# Mutating a minibinder against a DUF2642 protein

The target was a DUF2642 domain-containing protein from Bacillales, and the sequence used may represent just one domain. Its binding site combined an N-terminal strand, the helix that follows it and a few nearby residues. Every structure and binding outcome here was computed, and nothing was measured experimentally.

Target sequence: MSHIEWTLSDPFVYQGLLELEGEMIGIQTTRGTLRGKLESVQPDHIMVEMGGRLFSVRVAQIIWFYRDEDDKKHHE

Starting 93-residue minibinder: SSLPLRNFKSPRALEKFKRLLRLSIRRQREELLKNLGNVSERVKERIDDAFVEFFLEQQGPNVTIIMDLDKDGTLTLTQKNTGVVRTYRVKDD

Predicted structure:
Amino acid sequence: MSHIEWTLSDPFVYQGLLELEGEMIGIQTTRGTLRGKLESVQPDHIMVEMGGRLFSVRVAQIIWFYRDEDDKKHHE
Amino acid sequence: SSLPLRNFKSPRALEKFKRLLRLSIRRQREELLKNLGNVSERVKERIDDAFVEFFLEQQGPNVTIIMDLDKDGTLTLTQKNTGVVRTYRVKDD
């Protein structure tokens, strides 16, 4: 007989992140901010491409995130 | 009733979330199966399907699921915080 626990602490955060996969986003982390393309969403981290580099950002360190609307600036 | 998915706007995002859930339990599934010897890929898929179905019906911000697989091929899933329990047959009779 096997008895295994599985936990996901913030399941609702993935709803927002997955809707933004493939898009430019801004992220506030506990240590600072970054803006880049959300390349992938994985169980404990996301991958963000910024300046030609791929950054791994732990989901637990994300305070808020948003769709980056750079296209509005191009029409000014 | 619906689960943590009430804010999903896109069927595509929901499918990505289901795939994420399957990835998240891969190690736990391997641990469950160590005591049963070799099992078919169909049994592994049924475990994953059961987990996804059960998880998507749960409510609340924190979900801890207790997974218990007996020798007869009965998988029991329990939401630790609510006590909700469901059983699934993952092996053929």

In the starting model, binder residues 63 to 69 formed a strand that paired with the target's strand from Ser2 to Leu8. The binder's two helices gathered around target Trp6, while its N-terminal loop and the start of its first helix met target Gln15, Leu18 and Glu19. Each variant was made from, and compared with, the best design so far.

## L32K and V63I

Binder Leu32, in the first helix, lay against target Ser2 and Ile4, with a backbone hydrogen bond to Ser2. Binder Val63 paired its backbone with target Leu8. Together, L32K and V63I were predicted to be unfavorable for binding.

The variant could not be placed reliably on the target. A charged lysine may have been a poor neighbor for Ile4, but this pair alone could not separate the two mutations.

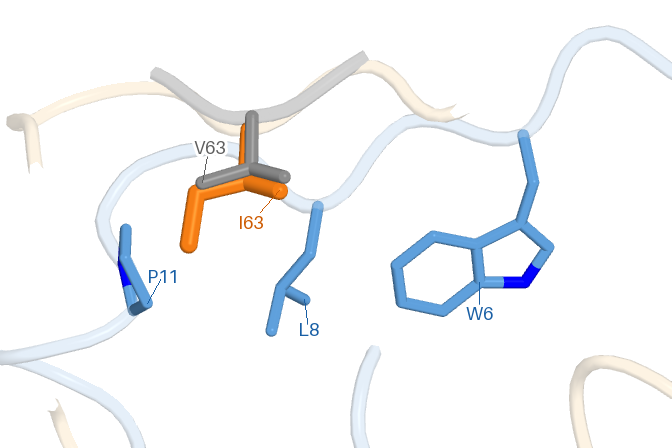
V63I near target Trp6, Leu8 and Pro11, with the old side chain in gray, the new one in orange and target residues in blue. The close-ups each come from a single predicted structure, whose polar contacts are dashed; the text goes by what most predictions agree on, which may be fewer bonds.

## S10Q and Q59D

Both positions were in binder loops. Ser10 hydrogen-bonded through its backbone to target Glu19, and Gln59 had no consistent partner. S10Q and Q59D left predicted binding about as it was.

Gln10 only grazed Glu19, Asp59 stayed clear of the target, and binder Leu23 picked up target Pro43. These small losses and gains may have canceled.

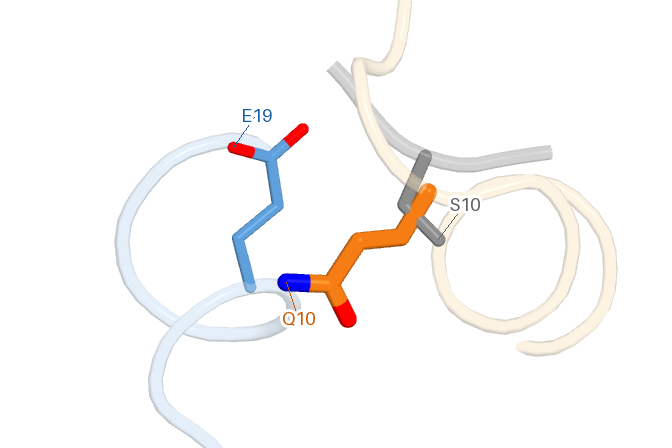
S10Q beside target Glu19.

## L5S, I25V and L32N

Binder Leu5, in the N-terminal loop, brushed target Gln15. In the first helix, Ile25 rested on target Trp6 and Leu32 on Ser2 and Ile4. Introducing L5S, I25V and L32N gave much looser predicted binding.

No dependable binding mode emerged. All three mutations removed nonpolar surface, a plausible cause, though their shares were unknown.

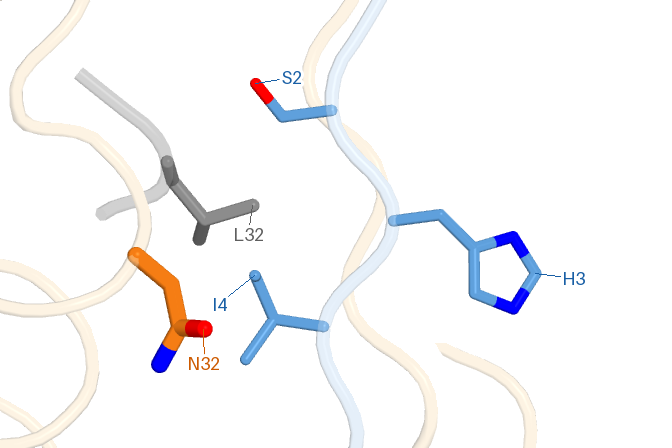
L32N, overlaid on the earlier design's pose, with target Ser2, His3 and Ile4.

## Q28E and G60Q

Binder Gln28, in the first helix, leaned on target Ile4 and Trp6, and the loop residue Gly60 lightly touched target Pro11 and Phe12. Binding-wise, the Q28E and G60Q variant was essentially unchanged in the prediction.

Glu28 kept both partners, probably because glutamate has nearly the shape of glutamine. Gln60 only skimmed Pro11, and binder Lys9 settled against target Glu19.

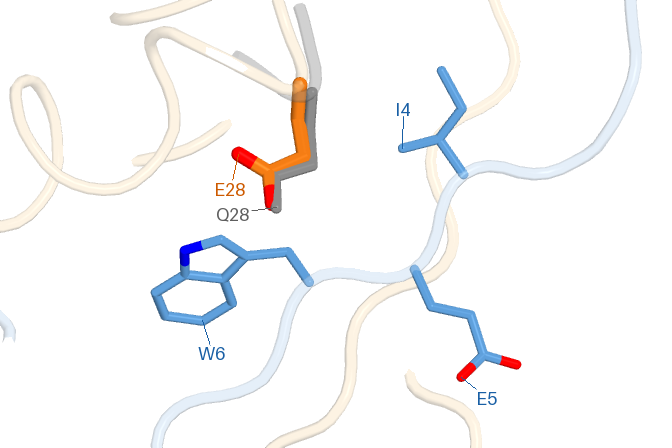
Q28E with target Ile4, Glu5 and Trp6.

## F17L and I66Y

Binder Phe17, in the first helix, sat against target Tyr14 and Leu18, while Ile66 on the pairing strand touched target His3. The short version for F17L with I66Y: likely worse binding.

The modelled complex was too uncertain to read. Leucine may have underfilled the space by Tyr14 and Leu18, or tyrosine may have crowded His3.

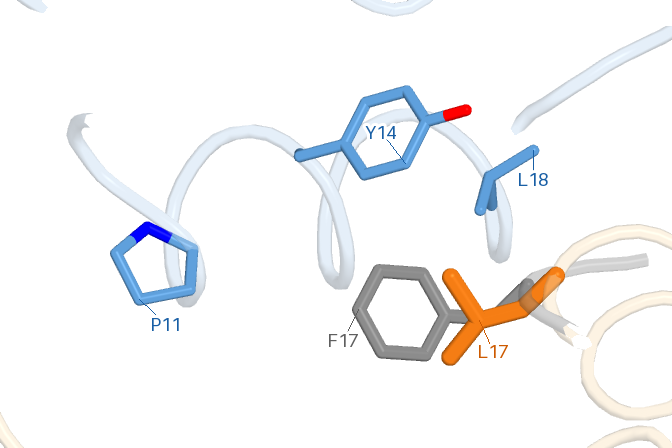
F17L among target Pro11, Tyr14 and Leu18.

## V63I

Binder Val63, bonded backbone to backbone with target Leu8, was now mutated alone. V63I made the binder bind the target no differently in the model.

Ile63 kept the pairing, as expected of another β-branched residue suited to strands. This pointed to L32K as the likely liability in the first variant.

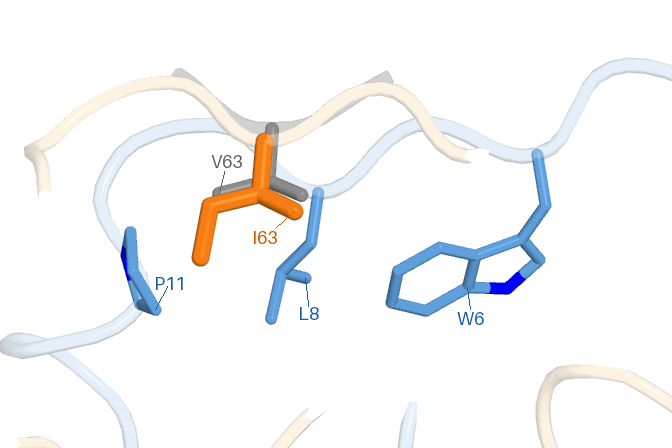
V63I with target Trp6, Leu8 and Pro11.

## S10Q, Q59D and V63I

This variant combined mutations at binder Ser10 (bonded to target Glu19), Gln59 (without a regular contact) and Val63 (paired with target Leu8). S10Q, Q59D and V63I together were predicted to be neutral for binding.

Gln10 hydrogen-bonded to the Glu19 backbone, Asp59 grazed target Phe12, and Ile63 added target Pro11. Binder Phe8 also reached Glu19, and binder Asp68 reached target His3. The extra contacts brought no evident benefit.

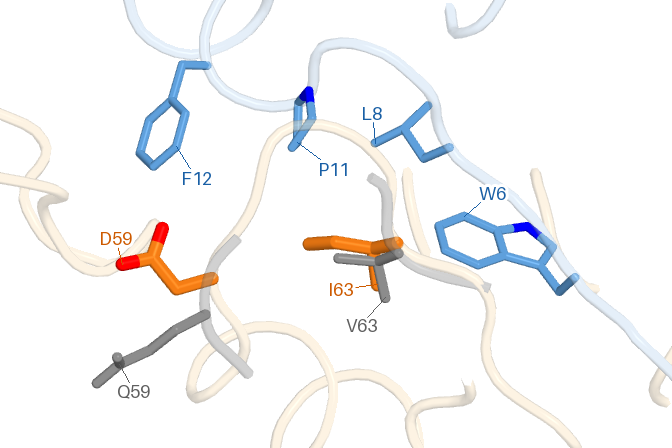
V63I and Q59D with target Trp6, Leu8, Pro11 and Phe12.

## P4S, S10Q and V63I

Binder Pro4, in the N-terminal loop, had only glancing contact with target Phe12 and Gln15. Ser10 and Val63 made their backbone bonds to target Glu19 and Leu8. P4S, S10Q and V63I strengthened predicted binding, and all three were carried forward.

The backbones of binder Ser4 and Asn7 now hydrogen-bonded to Gln15. Gln10 bonded to both the side chain and backbone of Glu19, Phe8 reached Glu19, and Ile63 touched Pro11. Replacing the rigid proline may have let the loop settle onto the target's helix. P4S was not isolated, however, because the preceding variant also carried Q59D.

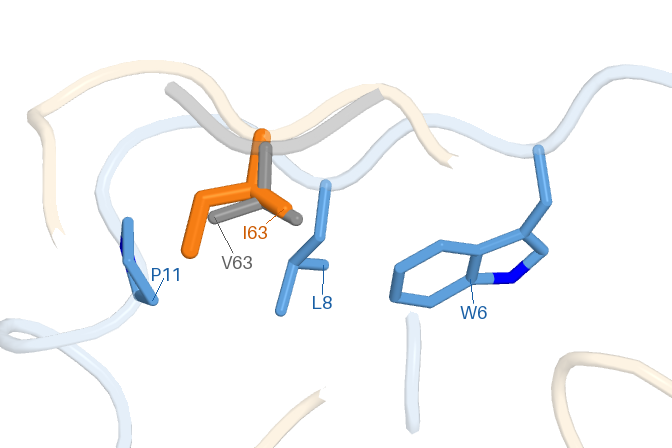
V63I next to target Trp6, Leu8 and Pro11.

## L20Y

Binder Leu20, in the first helix, lay against target Val41, Gln42 and Pro43. Introducing L20Y gave much tighter predicted binding, and this became the best design so far.

Tyr20 kept Pro43 but traded the other partners for target Trp6, Leu8 and Tyr14. Its broad ring probably filled the hydrophobic space between the target's strand and helix better than leucine had. Binder Leu5, Phe17 and Asn62 gained contact with target Gln15, Leu8 and Ser9, respectively. The gain came despite lost hydrogen bonds from binder Asn7, Gln10 and Ser24.

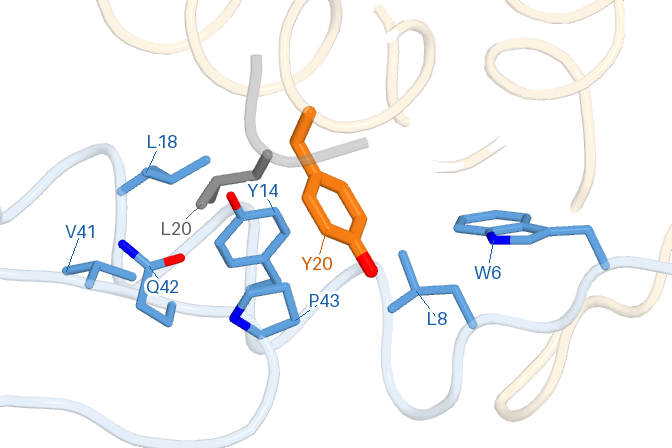
L20Y among target Trp6, Leu8, Tyr14, Leu18, Val41, Gln42 and Pro43.

## F8L and R12E

Binder Phe8, in the N-terminal loop, covered target Gln15, Leu18 and Glu19. Arg12, in the first helix, had no lasting target contact. Binding-wise, the F8L and R12E variant was predicted to be severely impaired.

It found no convincing position on the target. Leucine may have covered too little of the target's helix, and the charge reversal put an acid near a region bearing target Glu19 and Glu21. Either could have mattered.

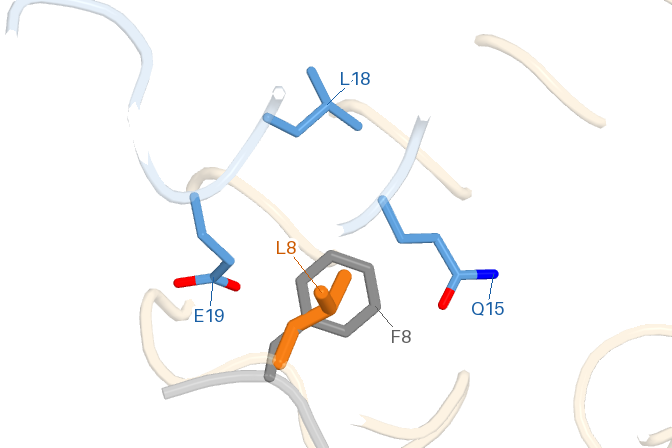
F8L with target Gln15, Leu18 and Glu19.

## F8Y, Q59F and I65M

Binder Phe8 lay over target Gln15, Leu18 and Glu19, Gln59 brushed target Phe12, and Ile65 paired its backbone with target Trp6. The short version for F8Y, Q59F and I65M: likely much worse binding.

The pose was unreliable, so no contacts explained the loss. The added hydroxyl may not have fitted at position 8, or methionine may have supported the strand less well than β-branched isoleucine. Q59F could not be excluded.

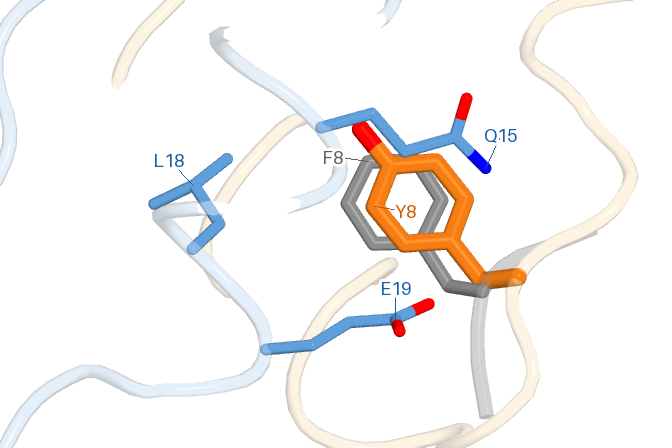
F8Y with target Gln15, Leu18 and Glu19.

## L5I, R6T and N7D

In the binder's N-terminal loop, Leu5 nestled against target Pro11, Phe12 and Gln15. Arg6 had no stable partner, and Asn7 grazed target Gln15 and Glu19. L5I, R6T and N7D were predicted to make it bind the target far worse.

No trustworthy complex was obtained. Adjacent β-branched residues may have reshaped the loop, and Asp7 may have been repelled by Glu19.

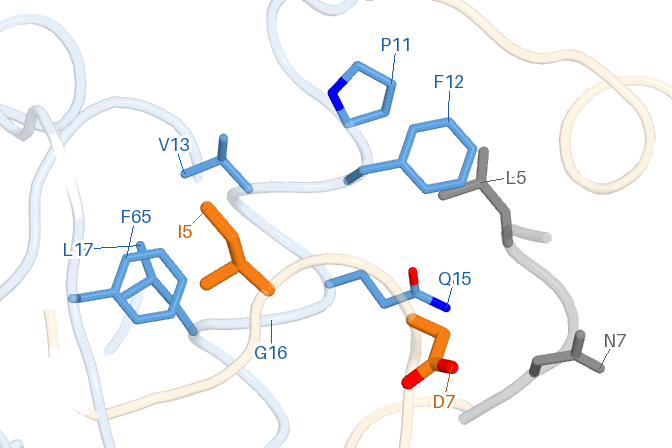
L5I and N7D, overlaid on the earlier design's pose, near target Pro11, Phe12, Val13, Gln15, Gly16, Leu17 and Phe65.

## S4A

Binder Ser4 hydrogen-bonded through its backbone to target Gln15. S4A was predicted to be strongly unfavorable for binding.

Ala4 kept only a faint contact with Gln15. Binder Leu5 lost Gln15, Tyr20 lost target Trp6 and Ile66 lost target Glu5, although Ser24 regained its bond to Trp6. Alanine has the same backbone groups as serine, so the hydroxyl probably helped hold the loop in shape. Merely removing the original proline seemed insufficient.

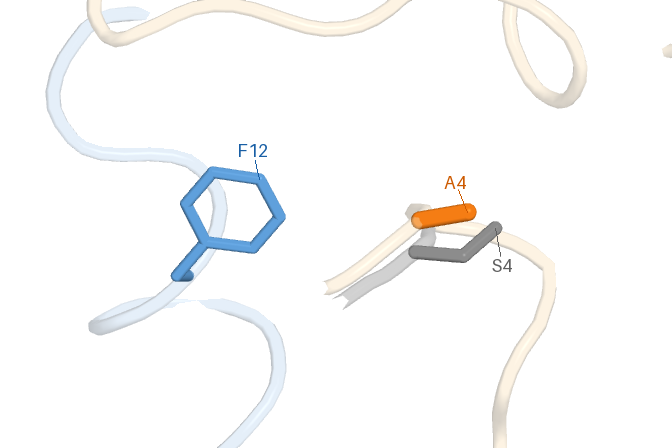
S4A near target Phe12.

## Y20L, S24L and Q59D

In the binder's first helix, Tyr20 contacted target Trp6, Leu8, Tyr14 and Pro43, and Ser24 touched Trp6. Gln59 brushed target Phe12. Y20L, S24L and Q59D greatly weakened modelled binding.

Leu20 reached only Tyr14 and Pro43, Leu24 met Trp6 and Pro43, and Asp59 still skimmed Phe12. Binder Phe17 lost Leu8, Leu21 lost Trp6 and Leu5 lost target Gln15, despite gains at binder Gln10 and Leu32. Given the earlier L20Y result, losing the ring was the likeliest cause, though bulk at position 24 may have contributed.

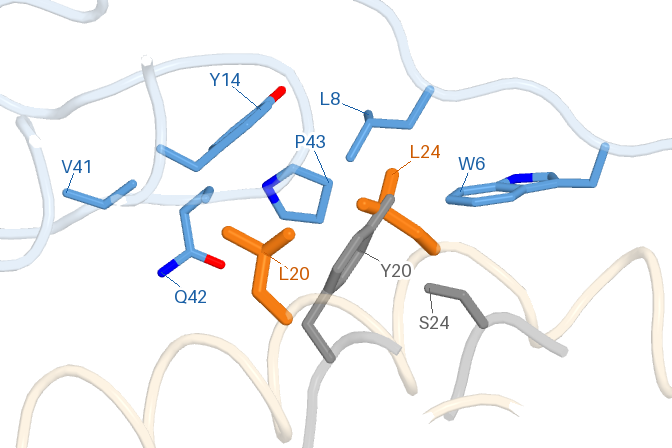
Y20L and S24L with target Trp6, Leu8, Tyr14, Val41, Gln42 and Pro43.

## F55D, Q59E and N62D

Binder Phe55, in the second helix, rested on target Trp6 and Leu8. Gln59 grazed target Phe12, and Asn62, on the pairing strand, hydrogen-bonded to target Ser9. Introducing F55D, Q59E and N62D gave far looser predicted binding.

Asp55 scarcely reached Trp6, and Glu59 drifted off the target. Asp62 kept the Ser9 bond but sat close to target Asp10. A lost hydrophobic contact and repulsion between acids were both plausible causes.

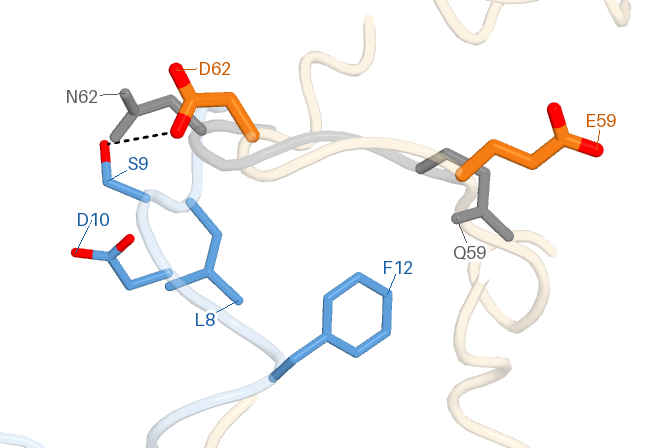
N62D and Q59E with target Leu8, Ser9, Asp10 and Phe12.

## F8L, A13W and P61D

Binder Phe8 covered target Gln15, Leu18 and Glu19, and Ala13 in the first helix fitted against Leu18 and Glu19. The loop residue Pro61 paired its backbone with target Asp10. Binding-wise, the F8L, A13W and P61D variant was heavily impaired in the prediction.

Asp61 kept the backbone bond, but Leu8 of the binder left the target and Trp13 contacted Gln15 instead of alanine's partners. Binder Leu3, Ser4 and Leu5 also lost contacts. The large tryptophan, the smaller leucine or both may have displaced the N-terminal loop.

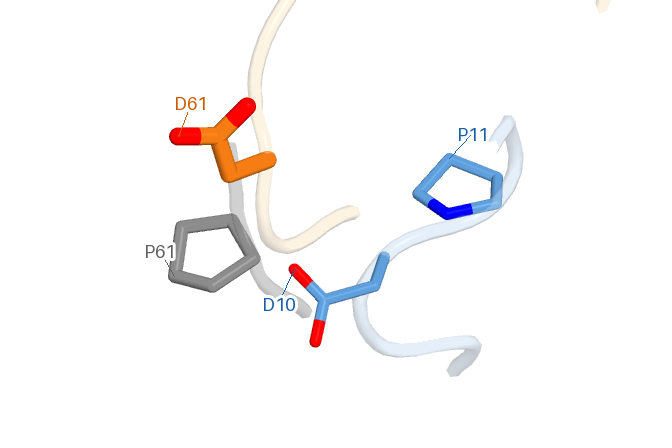
P61D with target Asp10 and Pro11.

## S24A and R29Y

In the binder's first helix, Ser24 touched target Trp6, and Arg29 had no persistent target contact. The short version for S24A with R29Y: likely better binding. Both mutations were kept.

Ala24 stayed against Trp6 and Tyr29 just reached target Ile4, while binder Glu31 lost Ile4 and Ile66 lost target Glu5. These contacts did not explain the gain. Alanine favors helices and may have suited this nonpolar spot once serine's hydrogen bond was gone, but neither mutation was tested alone.

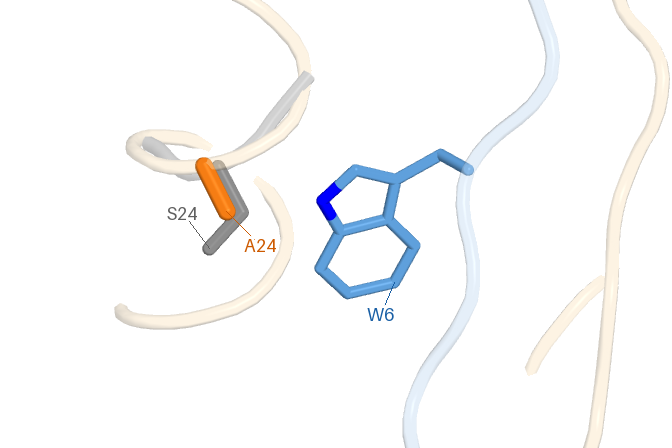
S24A beside target Trp6.

## The resulting design

The overall best design carried P4S, S10Q, L20Y, S24A, R29Y and V63I. It was predicted to bind far better than the starting design, with a confidently modelled interface.

Final sequence: SSLSLRNFKQPRALEKFKRYLRLAIRRQYEELLKNLGNVSERVKERIDDAFVEFFLEQQGPNITIIMDLDKDGTLTLTQKNTGVVRTYRVKDD

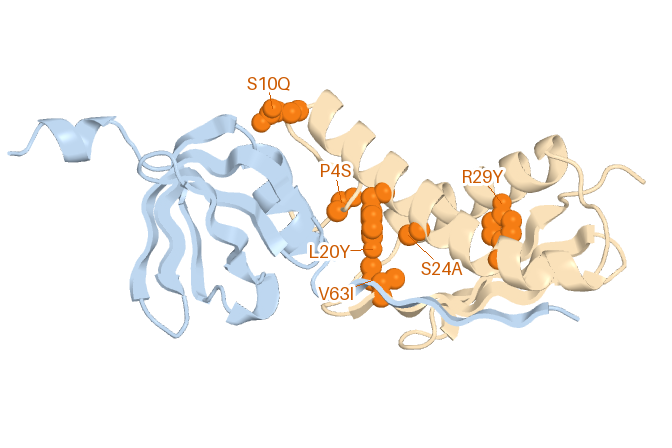
The final complex, with the target in pale blue, the binder in pale orange and side chains that differ from the start as orange spheres.

## What this target wants from a binder

The predictions favored a binder that paired a strand with the target's N-terminal strand and enclosed target Trp6 and Leu8 in hydrophobic side chains. Binder residues 61 to 69 supplied the pairing, with valine or isoleucine acceptable at 63 and a nearby salt bridge from binder Lys80 to target Glu5. Tyrosine at binder position 20 gave the clearest single gain, supported by Phe17, Leu21, Ile25, Phe51, Phe55 and a small Ala24. Leu32 covered target Ile4.

Along the target's helix, the models favored serine at binder position 4, the other preference shown by a lone mutation. The best design also kept Leu5, Phe8 and a small Ala13, with Gln10 bonded to target Glu19 and Lys16 paired with target Glu21.

The predictions argued against alanine at binder position 4 and leucine at 20. Less certainly, because these mutations came in groups, they disfavored replacing Phe8, shrinking Phe17, enlarging Ala13, putting polar or charged residues at 32 or 55, and adding acids near target Asp10 or Glu19.